# Interface requirements of a minibinder against a DUF177 domain-containing protein

The target was a DUF177 domain-containing protein from a Prevotellaceae bacterium, possibly a single domain of it: MSNRDEFIVPLREAAQSDWVRDLSVDDAFFADSEQSEVLGGHLCVQVRVHRNAGDTYSIRFRGEGQVSVPCDRCLRPVQLPVAFDETVQVGYDDNDSADADLIVIPFSQVNFDVSWELMESLLLNLPTQRVHRRSECDADMLDRFSAEEDSADDEA

The starting design was an 88-residue minibinder: MSEEERAEMGELMARLRLIVIEFVDEYDESSDGDDDDEEEEELYEESKERQKEVFERFPELAHLYKFIFRVNRRLFFKLIAQIRARRQ

The two are predicted to dock like this:
């Protein structure tokens, strides 16, 4: 069973209080996901829910961090920084909107899983060509230039 | 998702992104600067038909079809907006 309960939003209830939640998105999220080719990552994401006029809801995803994806050129993992600020609109199936961008859910649905739209927001803000620097894909991919400053050294 | 399915997803998404970029480039080369939302939508629909042809080679990913095309639709119009911003 996934630890996805933190991504489940009781939409109407949350919107009454201008709901805000800070999420840590990590390797486990990507490993459990069926939505993406993303291999892993670490991001901080803030999710906000606001009720619009006409009984639709805005869900704002603001996040930043790093992800690992396959390089489109050499297939080895590449680490990419990502930052995004995306908003999606959700409405119920009694909403007669022709807006192709409105996410429509059954009127009886109480809970909304934001993990799909979070993944969309992340993917939309990655480069369209996901590659190492040009020289790093060839022989230079064996370069040991690492991010050893991945400072998990938070002792005192 | 298994490692094999994730690799196939990566290949599929990369191929579909190339199609989106090709159609955005076509818009960029042929646009006369007139903002006609119907023409952009028609161009997107043409790209979507090409994307469907590629997607049919990955039937094991059919359960992700709606998600994948929603991401690519948002990408297409984001790139179009960037082109319009450069022209101002």
């Amino acid at each position: 069973m996934s630890n996805r309960d933190e991504f489940i939003v009781p939409l109407r209830e949350a919107a009454q209080s201008d709901w805000v939640r800070d999420l840590s998105v990590d390797d486990a999220f990507f490993a459990d996901s069926e939505q993406s080719e993303v291999l892993g990552g670490h991001l901080c994401v803030q999710v906000r829910v606001h009720r619009n006029a006409g009984d639709t809801y805005s869900i704002r995803f603001r996040g930043e961090g790093q992800v690992s994806v396959p390089c489109d050129r050499c297939l080895r993992p590449v680490q990419l920084p990502v930052a995004f600020d995306e908003t999606v609109q959700v409405g119920y199936d009694d909403n007669d909107s022709a807006d192709a961008d409105l996410i429509v859910i059954p009127f009886s649905q109480v809970n909304f899983d934001v993990s799909w739209e979070l993944m969309e927001s992340l993917l939309l803000n990655l480069p369209t060509q996901r590659v190492h620097r040009r020289s790093e894909c060839d022989a230079d991919m064996l370069d040991r230039f690492s991010a050893e400053e991945d400072s998990a050294d938070d002792e005192a | 998702m298994s490692e094999e399915e994730r690799a196939e997803m990566g290949e599929l998404m990369a191929r579909l992104r190339l199609i989106v970029i090709e159609f955005v480039d076509e818009y960029d080369e042929s646009s006369d600067g007139d903002d006609d939302d119907e023409e952009e939508e028609e161009l997107y629909e043409e790209s979507k038909e090409r994307q469907k042809e590629v997607f049919e080679r990955f039937p094991e990913l059919a359960h992700l079809y709606k998600f994948i095309f929603r991401v690519n639709r948002r990408l297409f119009f984001k790139l179009i907006a960037q082109i319009r911003a450069r022209r101002q």

The site combined a largely hydrophobic helical surface of the target (W116, M119, L123, L124) with acidic residues (E37, D72, E86, D101, E120). Binder helix 1 lay against the target loops around E37 and T128, while helix 3 covered the helical surface. All structures and effects reported here came from computational prediction, and real binding may differ. Each candidate was made from, and compared with, the best design so far, termed the reference. Mutations always refer to the binder.

## 1. M9→N and R17→Q

Together, M9→N and R17→Q were predicted to destabilize the complex severely. In helix 1 of the reference, M9 rested against target Q35, S36 and E37, while R17 formed salt bridges with target E37 and D72 and hydrogen-bonded to the T128 backbone. The candidate could not be placed reliably and was dropped. Loss of the positive charge was a plausible cause, although neither mutation was tested alone.

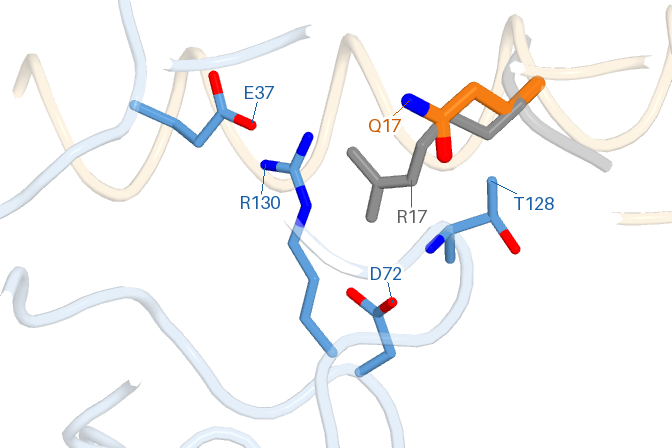
R17→Q overlaid on the reference pose, with the old side chain in gray, the new in orange, and target E37, D72, T128 and R130 in blue. Here and below, any dashes link polar atoms that lie close in one sampled model; a bond that most other predictions lack is treated as absent in the text.

## 2. M9→S and R15→Q

With M9→S and R15→Q, predicted binding was essentially unchanged, and the reference stood. Serine only grazed the target loop that methionine had covered, and binder R6 lost its hydrogen bonds to the backbone of target S36 and V38. Position 15 made no lasting contact in either form. The bulk of M9 therefore appeared dispensable.

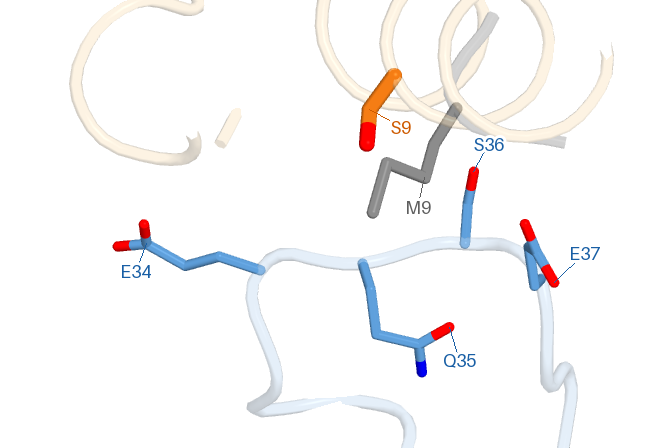
M9→S beside target E34, Q35, S36 and E37.

## 3. M13→F and H63→D

The candidate carrying M13→F and H63→D was expected to be a much weaker binder. M13 in helix 1 had leaned on target E37, and H63 in helix 3 had brushed target E34. No dependable arrangement emerged after mutation. The rigid phenyl ring may have crowded the loop, or aspartate may have repelled the nearby glutamate.

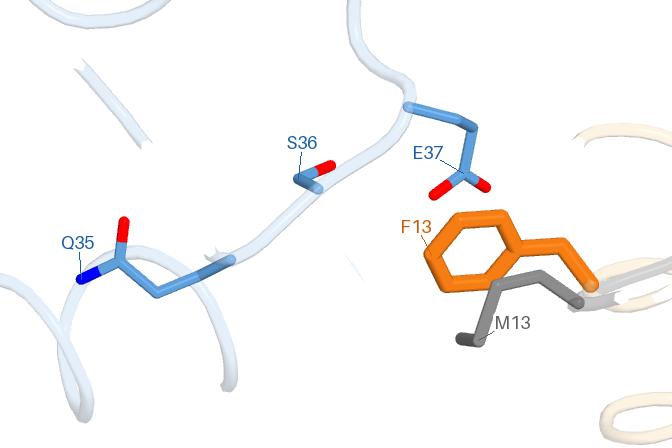
M13→F overlaid on the reference pose, near target Q35, S36 and E37.

## 4. L75→I and L79→F

For L75→I and L79→F in helix 3, the predicted effect was strongly negative. L75 had only skimmed target L124, and L79 had no consistent partner, yet the candidate lacked a well-defined binding mode. These sparse contacts did not explain so large a loss.

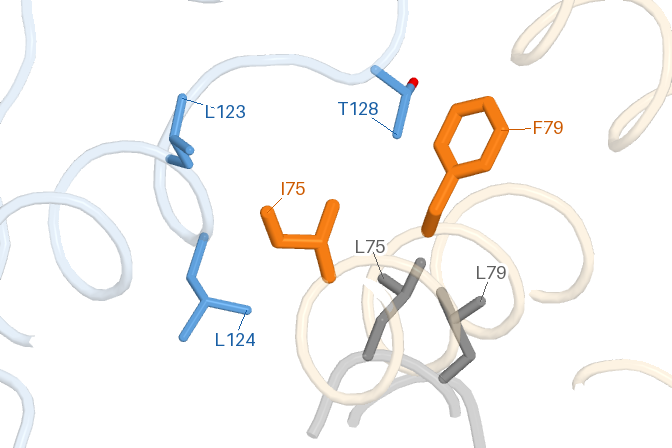
L75→I and L79→F with target L123, L124 and T128.

## 5. M9→S and F69→M

Combining M9→S with F69→M improved predicted binding, and this candidate became the reference. S9 again made only light contact, binder R6 lost the same hydrogen bonds, and neither residue at position 69 engaged the target steadily. Next door in helix 3, however, R70 exchanged its salt bridge to target E117 for a hydrogen bond to the D101 backbone and packing against I103. Comparison with candidate 2 suggested an indirect benefit from F69→M, although R15→Q in that candidate prevented a clean attribution.

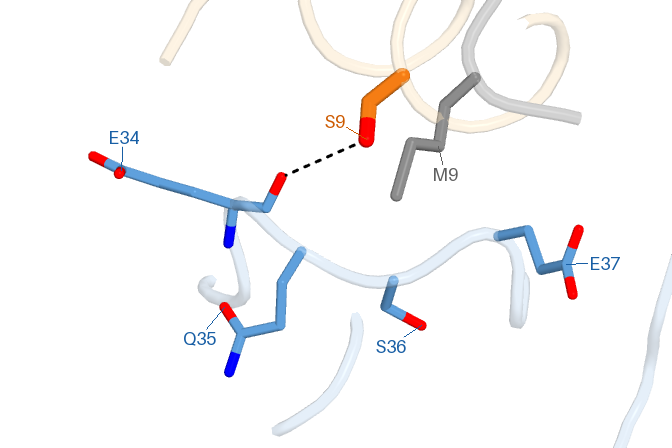
M9→S alongside target E34, Q35, S36 and E37.

## 6. A14→R and I68→Y

A14→R and I68→Y were jointly predicted to stabilize the complex, and both were carried forward. In helix 1, alanine had scarcely reached target E37, whereas arginine extended to target D72. In helix 3, tyrosine settled against target E37, where isoleucine had lacked a regular partner. Either longer side chain could have helped by widening coverage of this acidic patch.

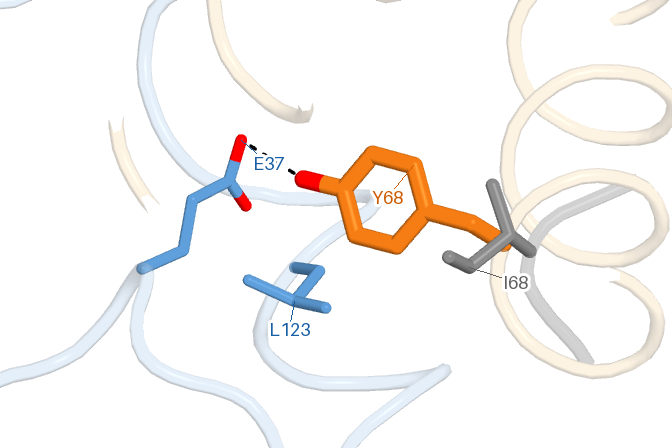
I68→Y with target E37 and L123.

## 7. Y68→N and K78→Y

Predicted binding was sharply reduced by Y68→N with K78→Y. In the reference, Y68 contacted target E37, while K78, further along helix 3, formed a salt bridge with target E86 and hydrogen bonds to N125 and the L124 backbone. The new contacts could not be assigned reliably. Tyrosine probably could not replace lysine's charged, multiply bonded tip, and asparagine may have been too short at position 68.

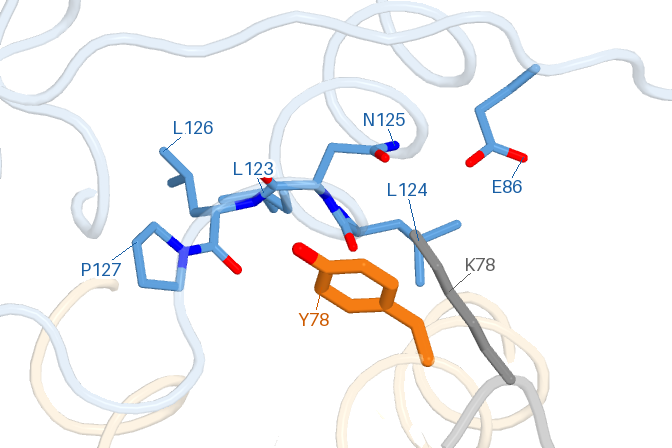
K78→Y overlaid on the reference pose, near target E86, L124 and N125.

## 8. R17→L and H63→R

Introducing R17→L and H63→R had a large negative predicted effect, leaving the binder's position unresolved. Leucine could not reproduce the salt bridges from R17 to target E37 and D72, and arginine at position 63, near target E34, evidently did not compensate. Like candidate 1, this suggested a need for R17, though the accompanying mutation may also have done harm.

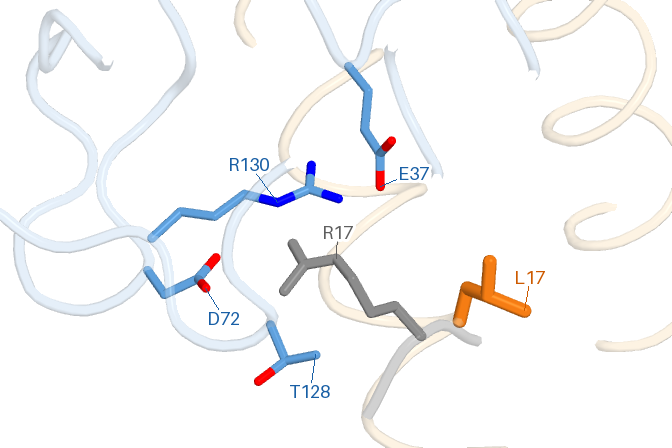
R17→L overlaid on the reference pose, among target E37, D72, T128 and R130.

## 9. M13→G and A62→G

The design with M13→G and A62→G was expected to be a stronger binder and replaced the reference. G13 retained little of methionine's contact with target E37, and position 62 stayed out of the interface. Elsewhere, binder M1 gained contact with target E34, binder R6 hydrogen-bonded to the backbone of target A31, and binder S9 shifted its hydrogen bond to the backbone of target S36. Glycine usually costs helix stability, but less bulk at position 13 may have let helix 1 fit the loop better, a reading consistent with candidate 3.

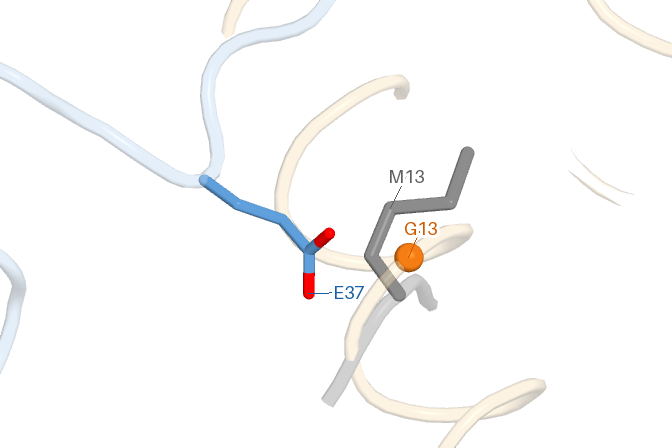
M13→G next to target E37.

## 10. F67→R and R73→G

F67→R paired with R73→G was predicted to destabilize the complex greatly. In helix 3, F67 had nestled among target Q35, W116, M119, E120 and L123, and R73 had formed a salt bridge with target D101. No credible placement was found for the candidate. Burying a charge in a largely hydrophobic patch and removing an ion pair were both likely penalties.

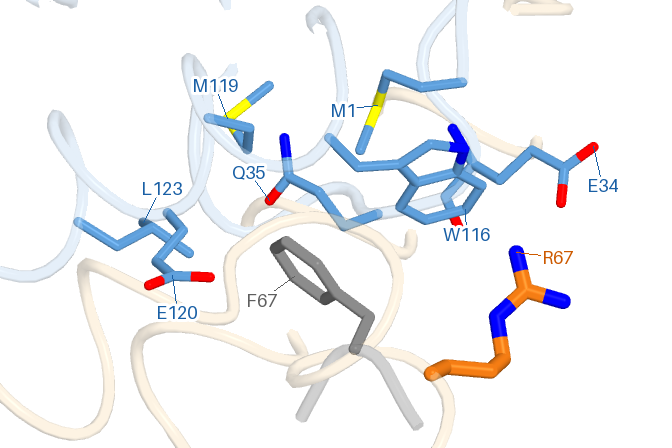
F67→R overlaid on the reference pose, near target Q35, W116, M119, E120 and L123.

## 11. L64→A and R74→N

After L64→A and R74→N, predicted binding fell steeply, and the geometry of the complex became uncertain. L64 had lain against target E34 and W116, while R74 had bridged target E86 and E120 and touched L124. Shortening these helix 3 side chains presumably sacrificed both packing and charge pairing, in unknown proportions.

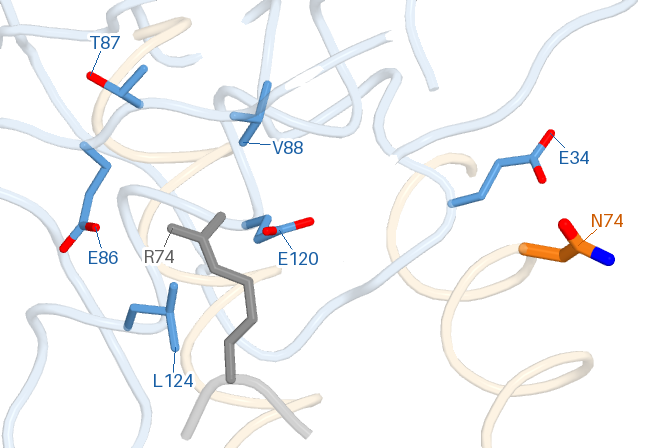
R74→N overlaid on the reference pose, near target E86, E120 and L124.

## 12. A7→L and F67→W

The predicted effect of A7→L with F67→W was negative, so neither was kept. Position 7 in helix 1 had no stable partner before or after. Tryptophan preserved most of phenylalanine's contacts and added a hydrogen bond to the backbone of target W116, but lost target E120. Binder Y68 gained a hydrogen bond to target E37, and binder R70 returned from target D101 to E117, while binder R6 and L64 lost target A31 and E34, respectively. The larger ring seemed to fit only by disturbing the surrounding interface.

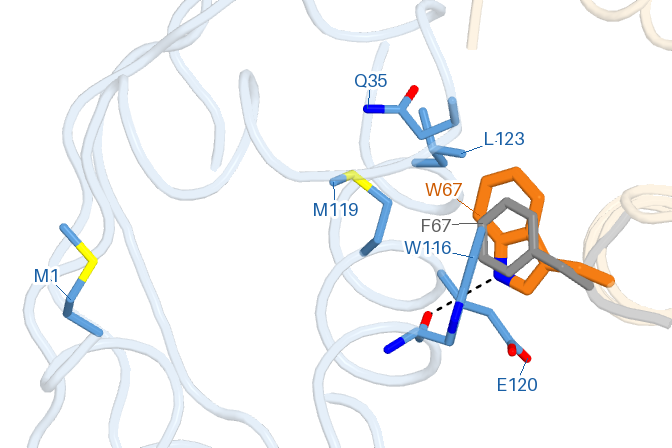
F67→W among target Q35, W116, M119, E120 and L123.

## 13. S9→T and H63→F

A far weaker binder was expected from S9→T and H63→F. In the reference, S9 hydrogen-bonded to the backbone of target S36, and H63 by now did so to target E34. The candidate adopted no trustworthy orientation. Phenylalanine could not supply histidine's hydrogen bond, and threonine's branched side chain may have fitted poorly against the loop.

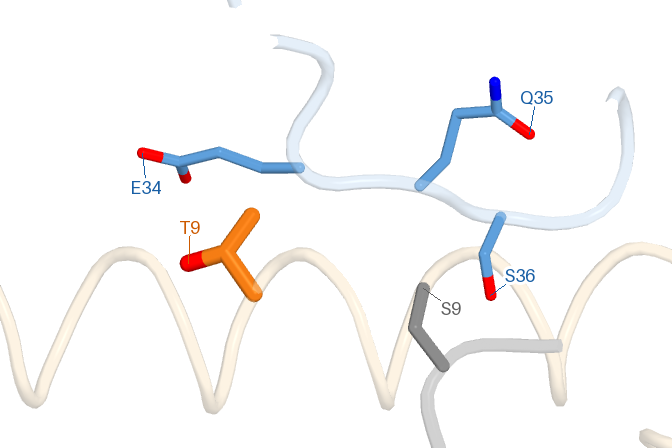
S9→T overlaid on the reference pose, beside target E34, Q35 and S36.

## 14. R14→A and K78→L

R14→A and K78→L markedly reduced predicted binding, and no convincing complex emerged. R14 had only lightly touched target E37 and D72 in this reference, whereas K78 retained its polar network with target E86, L124 and N125. Because earlier designs tolerated alanine at position 14, loss of the lysine was the likelier cause, echoing candidate 7.

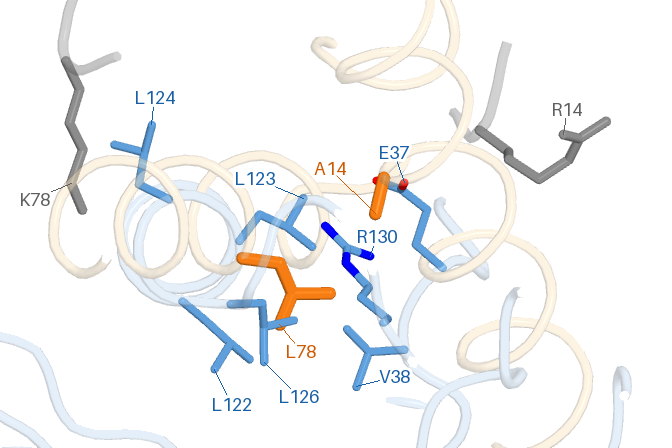
K78→L and R14→A overlaid on the reference pose, with target E37, L123, L124 and R130.

## 15. D34→E and H63→F

Together, D34→E and H63→F were predicted to destabilize the complex substantially, leaving its arrangement in doubt. Binder D34 lay in a loop without persistent target contact, while H63 hydrogen-bonded to target E34. The recurrence of H63→F here and in candidate 13 implicated loss of that bond, without isolating it.

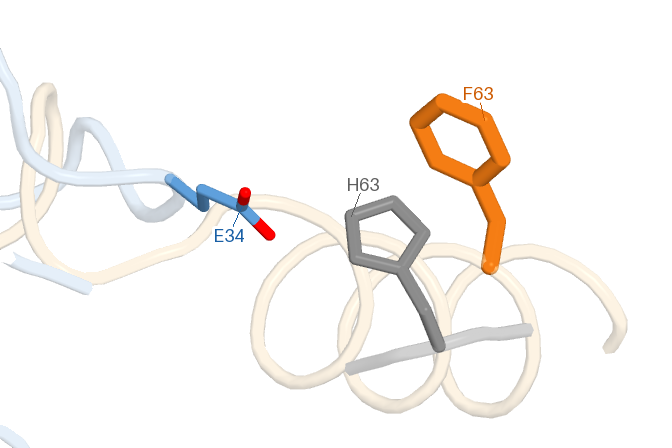
H63→F overlaid on the reference pose, beside target E34.

## The resulting design and the target's preferences

Candidate 9 was the best overall, carrying M9→S, M13→G, A14→R, A62→G, I68→Y and F69→M. Its interface was modelled with confidence, and it was expected to be a much stronger binder than the starting design.

Its sequence was: MSEEERAESGELGRRLRLIVIEFVDEYDESSDGDDDDEEEEELYEESKERQKEVFERFPELGHLYKFYMRVNRRLFFKLIAQIRARRQ

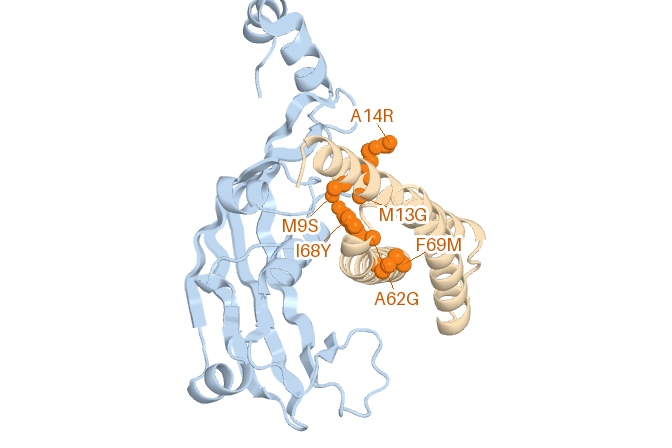
The final complex, with the target in pale blue, the binder in pale orange and side chains that differ from the start as orange spheres.

The predictions favored a hydrophobic center bordered by positive charge. Binder F67, supported by L64 and V71, covered the target surface around W116 and L123. Binder R17 paired with target E37 and D72, while binder R70, R73, R74 and K78 engaged target D101, E120 and E86. Along the target loop from E34 to E37, the preferred binder had small residues at positions 9 and 13, a hydrogen-bonding histidine at 63 and tyrosine at 68, with arginine at 14 nearby.

Since mutations came in pairs, individual preferences remained inferences. Within that limit, the predictions argued against removing the charge at binder positions 17, 73, 74 or 78, shortening L64, placing arginine or tryptophan at 67, introducing phenylalanine at 13, or replacing H63. They also favored keeping the leucines at 75 and 79, despite their modest contacts.